# Editing a minibinder against a thioesterase domain

Our target is a thioesterase domain-containing protein, and our binder is a miniprotein of 63 residues.

Target sequence: MDIEAFFENMPFADLLDIEITTVDNGHAEGHIEMREELSWNEEQIMAHGGVTFTLADTVGGAALVSLVDQPVPTIDMRIDYLEAGTGDLRAEADVVRHGGDVGVVNVEVYAEDDAQVADARGVYKTG

Starting binder: SENYMKYVSKDMTPEEARERLEYLKKNDEESFMRVAMVMAMVKLPKETKEVVREVYREYEAEN

In silico complex, binder last:
Amino acid sequence: MDIEAFFENMPFADLLDIEITTVDNGHAEGHIEMREELSWNEEQIMAHGGVTFTLADTVGGAALVSLVDQPVPTIDMRIDYLEAGTGDLRAEADVVRHGGDVGVVNVEVYAEDDAQVADARGVYKTG
Amino acid sequence: SENYMKYVSKDMTPEEARERLEYLKKNDEESFMRVAMVMAMVKLPKETKEVVREVYREYEAEN
């Protein structure tokens, strides 16, 4: 990844308005205020799986960035969608390990009602 | 350990971003790099994001 491109805002990140709320040495937290455009359903406000995935991916990257001095492109992410939940989403990410080439992060995503809507494991390039 | 988001606000001006990053560069170089990368990840006004890029370039040229 060209590091210069990392300093440009991205239209997709702008669209989702992801808010990073904590970044502390291998731990990160983030939040999305839900709205109809992000829902998979017109009748209820329930996050589309892609929204949940992007929150997990972004917050997982933030956790790793707190330990390394460079951008960390995503190599892979596995996500399990566990429960239906309503309202805003929050994610909590914790670095499992990082080395010269690869970092691994666990991410949990919760809905406003405290349902755990997803569990994810992200792998990022750190070298 | 400390929460690097204490240096970041979504409506932060270019002047505030430069001031915060210059403070870190002088007083806590490890946090400087990490905070600069966090600022790059979050949504900020375009002018503010450009100053973060400029400060990063200045640092890289000096080190």
């Amino acid at each position: 990844m060209d590091i210069e491109a990392f300093f440009e805002n991205m239209p997709f990140a702008d669209l989702l308005d992801i808010e990073i709320t904590t970044v502390d040495n291998g731990h990160a937290e983030g939040h999305i205020e839900m709205r109809e455009e992000l829902s998979w359903n017109e009748e209820q406000i329930m996050a589309h799986g892609g929204v949940t995935f992007t929150l997990a991916d972004t917050v997982g990257g933030a956790a790793l960035v707190s330990l390394v001095d460079q951008p960390v492109p995503t190599i892979d992410m596995r996500i399990d969608y566990l429960e239906a939940g309503t309202g805003d989403l929050r994610a909590e990410a914790d670095v499992v390990r990082h080395g010269g080439d690869v970092g691994v992060v666990n991410v949990e995503v919760y809905a406003e009602d405290d349902a755990q809507v997803a569990d994810a494991r992200g792998v990022y390039k750190t070298g | 350990s400390e929460n690097y988001m204490k240096y970041v606000s979504k409506d932060m001006t270019p002047e505030e971003a430069r001031e915060r990053l210059e403070y870190l560069k002088k007083n806590d170089e490890e946090s400087f790099m990490r905070v600069a990368m966090v600022m790059a990840m979050v949504k900020l006004p375009k002018e503010t994001k450009e100053v973060v890029r400029e400060v990063y370039r200045e640092y890289e040229a000096e080190n």

The site on the target combines a strand, I20 to D24, with a hydrophobic helical surface formed by I3, F6, F7, A62 and V65. Acidic E4, D14 and D69 lie nearby. The binder lays its N-terminal loop along the strand and sets its second and third helices against the helical surface.

Every structure and outcome I describe is a computed prediction, and no binding has been measured. Each mutant is built on the current lead, the best design so far.

## 1. A36L

We begin in the binder's second helix, where A36, which only grazes target F7, becomes leucine. The predicted affinity with A36L exceeds that of the starting design, so this mutant becomes the current lead. L36 rests against F7, probably because the longer hydrophobic side chain closes a gap.

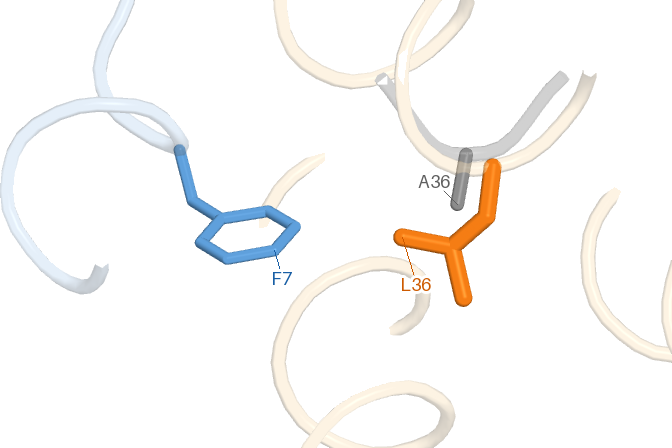
A36L beside target F7, with the old side chain gray, the new one orange and target residues blue. Throughout, dashed lines are the polar contacts of just the one model drawn; only those that persist from model to model count as bonds in the text.

## 2. Y4H

Histidine replaces binder Y4, a loop residue that shares a backbone hydrogen bond with target V23 and leans on V23 and S66. Versus the current lead, Y4H is probably the weaker binder, and we leave it behind. H4 finds no steady contact, and the pose shifts so that binder V8 pairs with target V23 instead. A smaller, more polar ring may anchor the loop less well.

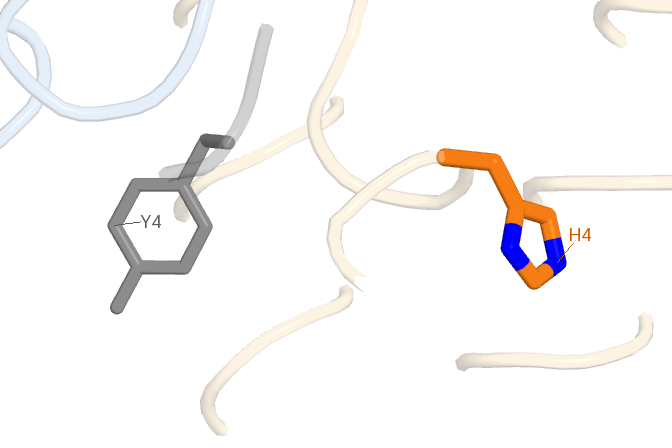
Y4H, with the old binder laid onto the new pose and no target residue close enough to draw.

## 3. S1R, E2Y and V42Y

Three loop residues change together. Binder S1 and the backbone of E2 hydrogen-bond to target D24, while binder V42 touches target I20. If I had to sum up the prediction in two words, they'd be much worse, so all three edits go. The binder can no longer be placed reliably. Added bulk may be responsible, but we can't single out an edit.

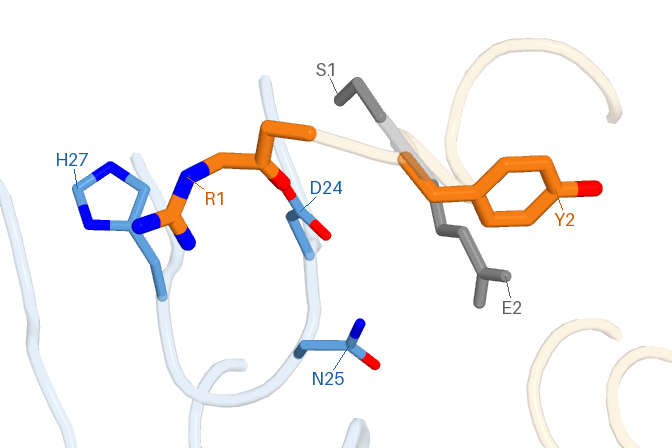
E2Y and S1R near target D24, N25 and H27.

## 4. K43L

Binder K43, in the loop after the second helix, lies against target D14. In this binder, K43L is predicted to reduce binding sharply, so lysine stays. No dependable pose emerges. My inference is that a positive charge suits the neighbouring aspartate in a way leucine cannot.

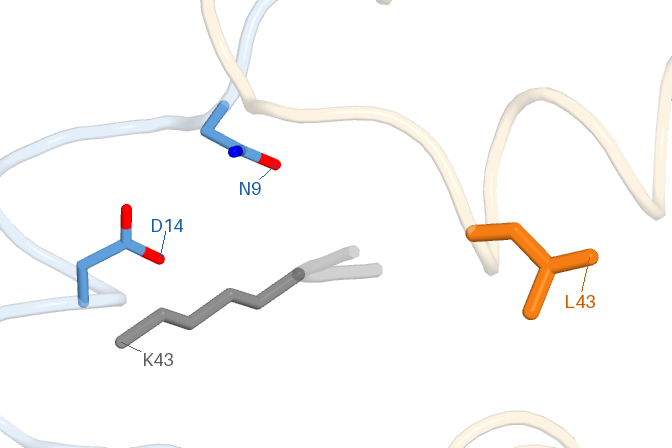
K43L laid onto the earlier design's pose, near target N9 and D14.

## 5. N3D

Back in the N-terminal loop, binder N3 touches target T22 and hydrogen-bonds to the backbone of V23. The modelled affinity with N3D roughly equals that of the current lead, which keeps its asparagine. D3 makes the same contacts, and binder Y4 gains a hydrogen bond to target N25. A polar side chain of similar shape seems to serve equally well.

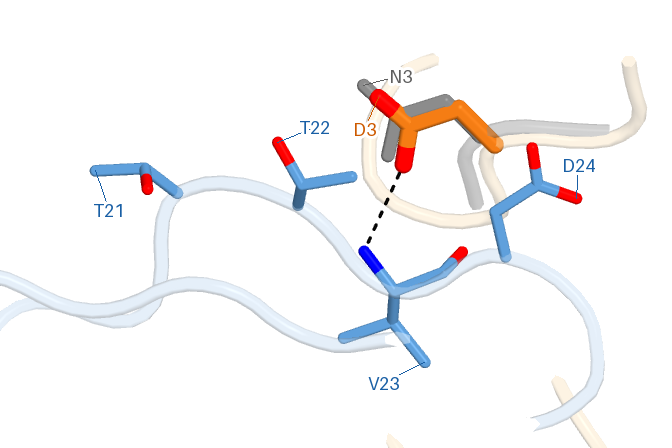
N3D beside target T21, T22, V23 and D24.

## 6. Y4L and R53L

Two binder residues become leucine. Y4 sits against target V23 and S66, while R53, in the third helix, touches target F7 and holds E4 by a salt bridge and a hydrogen bond. Versus the current lead, this mutant is predicted to be the stronger binder, and both edits carry forward.

L4 preserves the tyrosine's contacts, including the backbone pairing. L53 keeps F7 but gives up the bonds to E4, so that salt bridge looks dispensable. Leucine may fit these surfaces better, though neither edit can claim the credit alone.

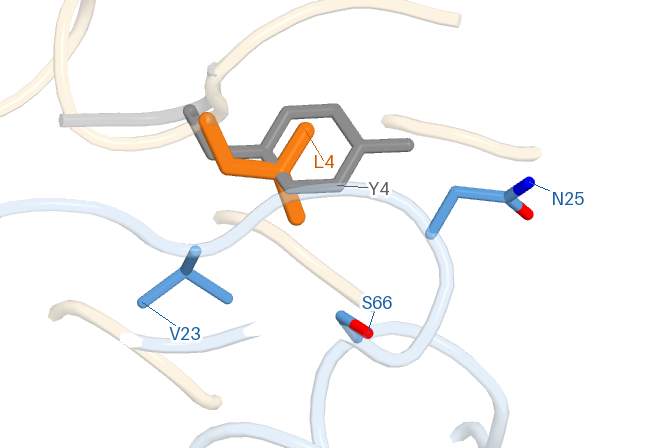
Y4L beside target V23, N25 and S66.

## 7. N3V

Now valine replaces binder N3, the partner of target T22 and the V23 backbone. Summed up briefly, the prediction for N3V is far worse, and we keep asparagine. The binder's placement becomes uncertain. Unlike asparagine or aspartate, valine is nonpolar and branches close to the backbone, which may unsettle the loop.

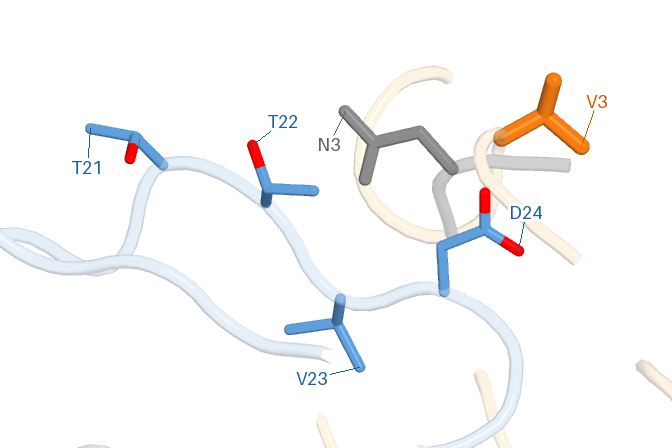
N3V laid onto the earlier design's pose, beside target T21 to D24.

## 8. N3R, M33I and M41L

Here binder N3, on the target strand, changes along with two methionines of the second helix. M33 touches target D69, and M41 nestles among target F6, A62 and V65. Together, these edits greatly reduce predicted binding, and none is kept. Without a trustworthy pose, there are no contacts to tell us which edit does the damage.

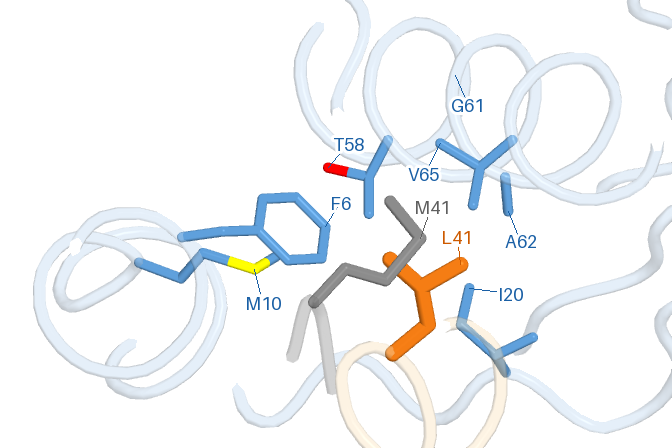
M41L among target residues including F6, I20, A62 and V65.

## 9. Y56L

Binder Y56, in the third helix, covers target I3 and F7. The computed affinity with Y56L trails far behind that of the current lead, so tyrosine remains. L56 still touches both residues, while binder M37 trades target F6 for V65. Those contacts hardly explain so large a loss; perhaps the broad aromatic ring covers this surface more fully.

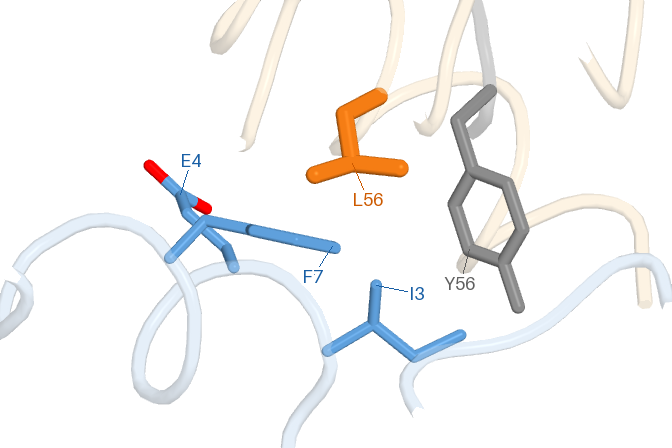
Y56L beside target I3, E4 and F7.

## 10. L36V and M41I

Both edits fall in the binder's second helix, where L36 meets target F7 and M41 meets target F6, A62 and V65. Versus the current lead, this mutant is expected to bind about equally well, and the lead stands. V36 still reaches F7, and I41 touches target F6, I20 and A62. Both positions apparently tolerate these compact, branched hydrophobic residues.

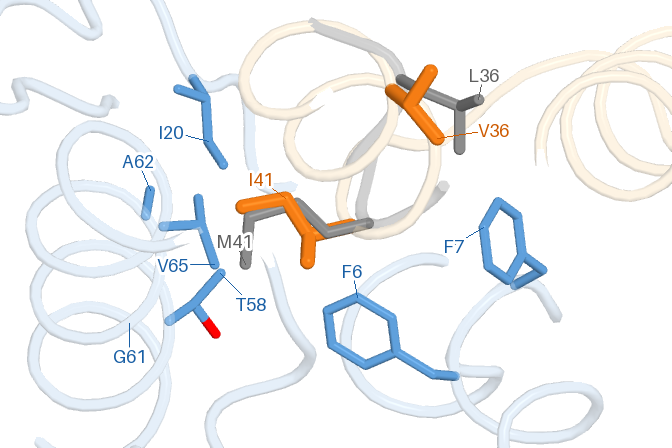
M41I and L36V among target residues including F6, F7, I20 and A62.

## 11. L4V

Binder L4 pairs with the backbone of target V23 and touches V23 and S66. If I had to put the prediction for L4V in a word, it'd be worse, so leucine stays. V4 holds on to V23 but misses S66, and binder R34 loses contacts with target L67 and D69. The shorter side chain may subtly alter how this part of the binder sits.

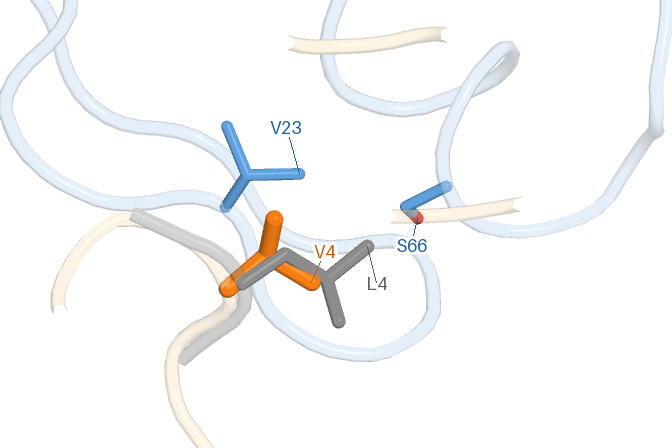
L4V beside target V23 and S66.

## 12. L36V, M41I and E60K

The pair facing target F7 and the F6 patch returns, joined by an edit at binder E60, a third-helix residue with no stable target contact. In this binder, the trio boosts predicted binding, and all three edits enter the current lead.

K60 forms a salt bridge with target D69. V36 touches target F7 and I41 touches F6, A62 and V65, although binder L4 keeps only its backbone bond. Since the pair alone is neutral, E60K probably supplies the gain, turning a like charge near D69 into an opposite one.

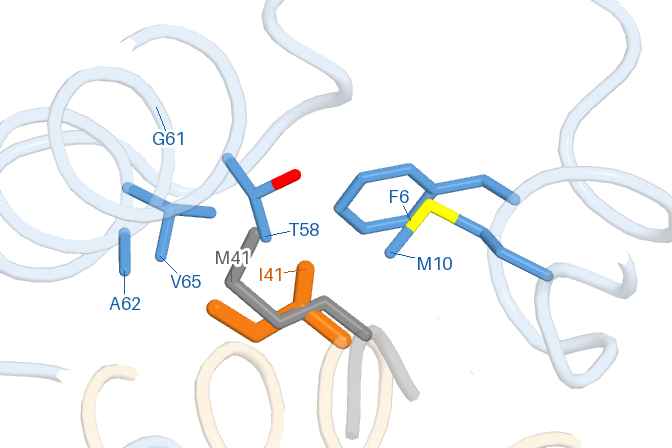
M41I among target residues including F6, A62 and V65.

## 13. L4Y, V36L and I41L

Two earlier binder residues return, and position 41 takes leucine. Beforehand, L4 pairs with target V23, V36 meets target F7, and I41 meets target F6, A62 and V65. The predicted affinity with these edits trails that of the current lead, so we drop them.

Y4 adds a hydrogen bond to target N25 and L36 keeps F7, but L41 retains only A62, and binder K60 loses its salt bridge. Either loss could contribute, and the edits aren't separated here.

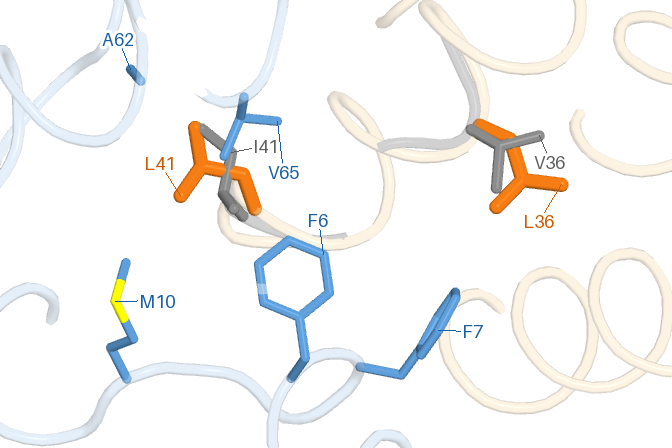
I41L and V36L among target F6, F7, M10, A62 and V65.

## 14. M5T

Binder M5, in the N-terminal loop, stretches along target I20 to V23. Versus the current lead, M5T is predicted to be a much weaker binder, and methionine stays. T5 hydrogen-bonds to the backbone of target T21 but no longer reaches I20, and the binder's K60 salt bridge disappears. The new polar bond seems a poor exchange for methionine's hydrophobic reach.

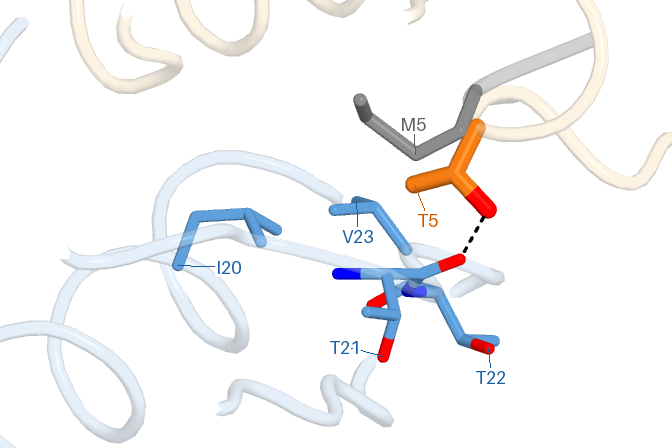
M5T beside target I20, T21, T22 and V23.

## 15. N3R

This time arginine replaces binder N3 with no other edit. The asparagine touches target T22 and hydrogen-bonds to the backbones of T21 and V23. My short summary of the prediction is much worse, so the edit is discarded. No reliable placement survives, probably because arginine is too long for this close fit. This edit alone could therefore account for mutant 8.

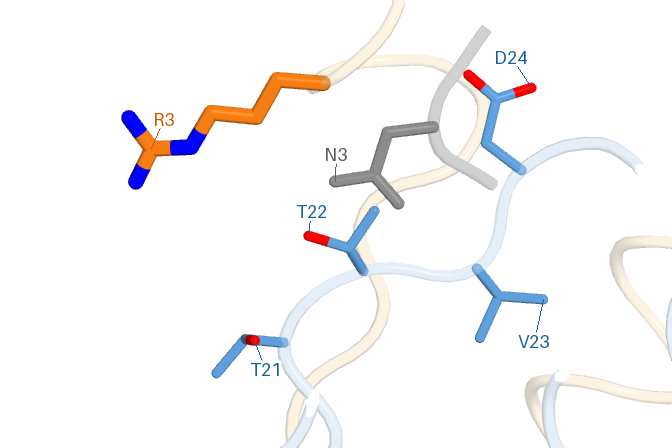
N3R laid onto the earlier design's pose, beside target T21 to D24.

## 16. L44F

Binder L44, in the loop before the third helix, hydrogen-bonds through its backbone to target N9. In this binder, L44F greatly reduces modelled binding, and leucine is retained. F44 keeps that bond, but binder N3, I41 and V42 lose contacts with target T21, V65 and I20 respectively, while binder L4 and M37 gain some. The bulky ring may distort the loop, though these mixed changes don't fully explain the drop.

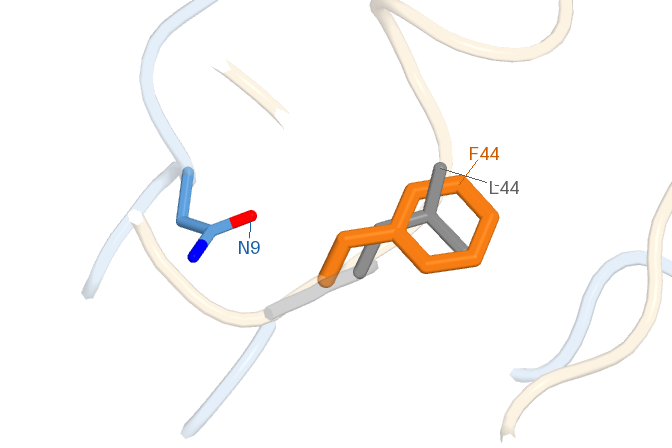
L44F beside target N9.

## What this target wants from a binder

The best design overall is mutant 12. It carries Y4L, A36V, M41I, R53L and E60K relative to the start, and is predicted to bind far better, with a confidently modelled interface.

Final binder: SENLMKYVSKDMTPEEARERLEYLKKNDEESFMRVVMVMAIVKLPKETKEVVLEVYREYKAEN

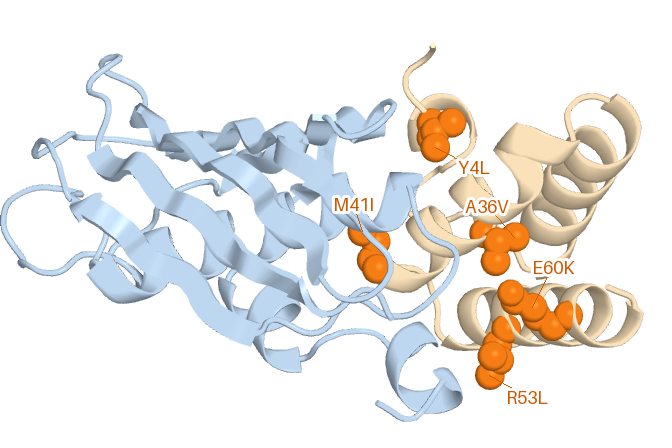
The final complex, with the target pale blue, the binder pale orange and side chains that differ from the start as orange spheres.

Along the target strand, the predictions favor a short polar residue, asparagine or aspartate, at binder position 3, leucine at 4 with its backbone paired to target V23, and a long hydrophobic methionine at 5.

Over target F6 and F7, they favor a hydrophobic binder face: valine or leucine at 36, isoleucine or methionine at 41, and aromatic tyrosine at 56, with leucine accepted at 53. Around that face, they favor lysines at binder positions 43 and 60, opposite target D14 and D69.

They disfavor valine or arginine at binder position 3, histidine or valine at 4, threonine at 5, leucine at 43 or 56, phenylalanine at 44, and enlarging positions 1, 2 and 42 together.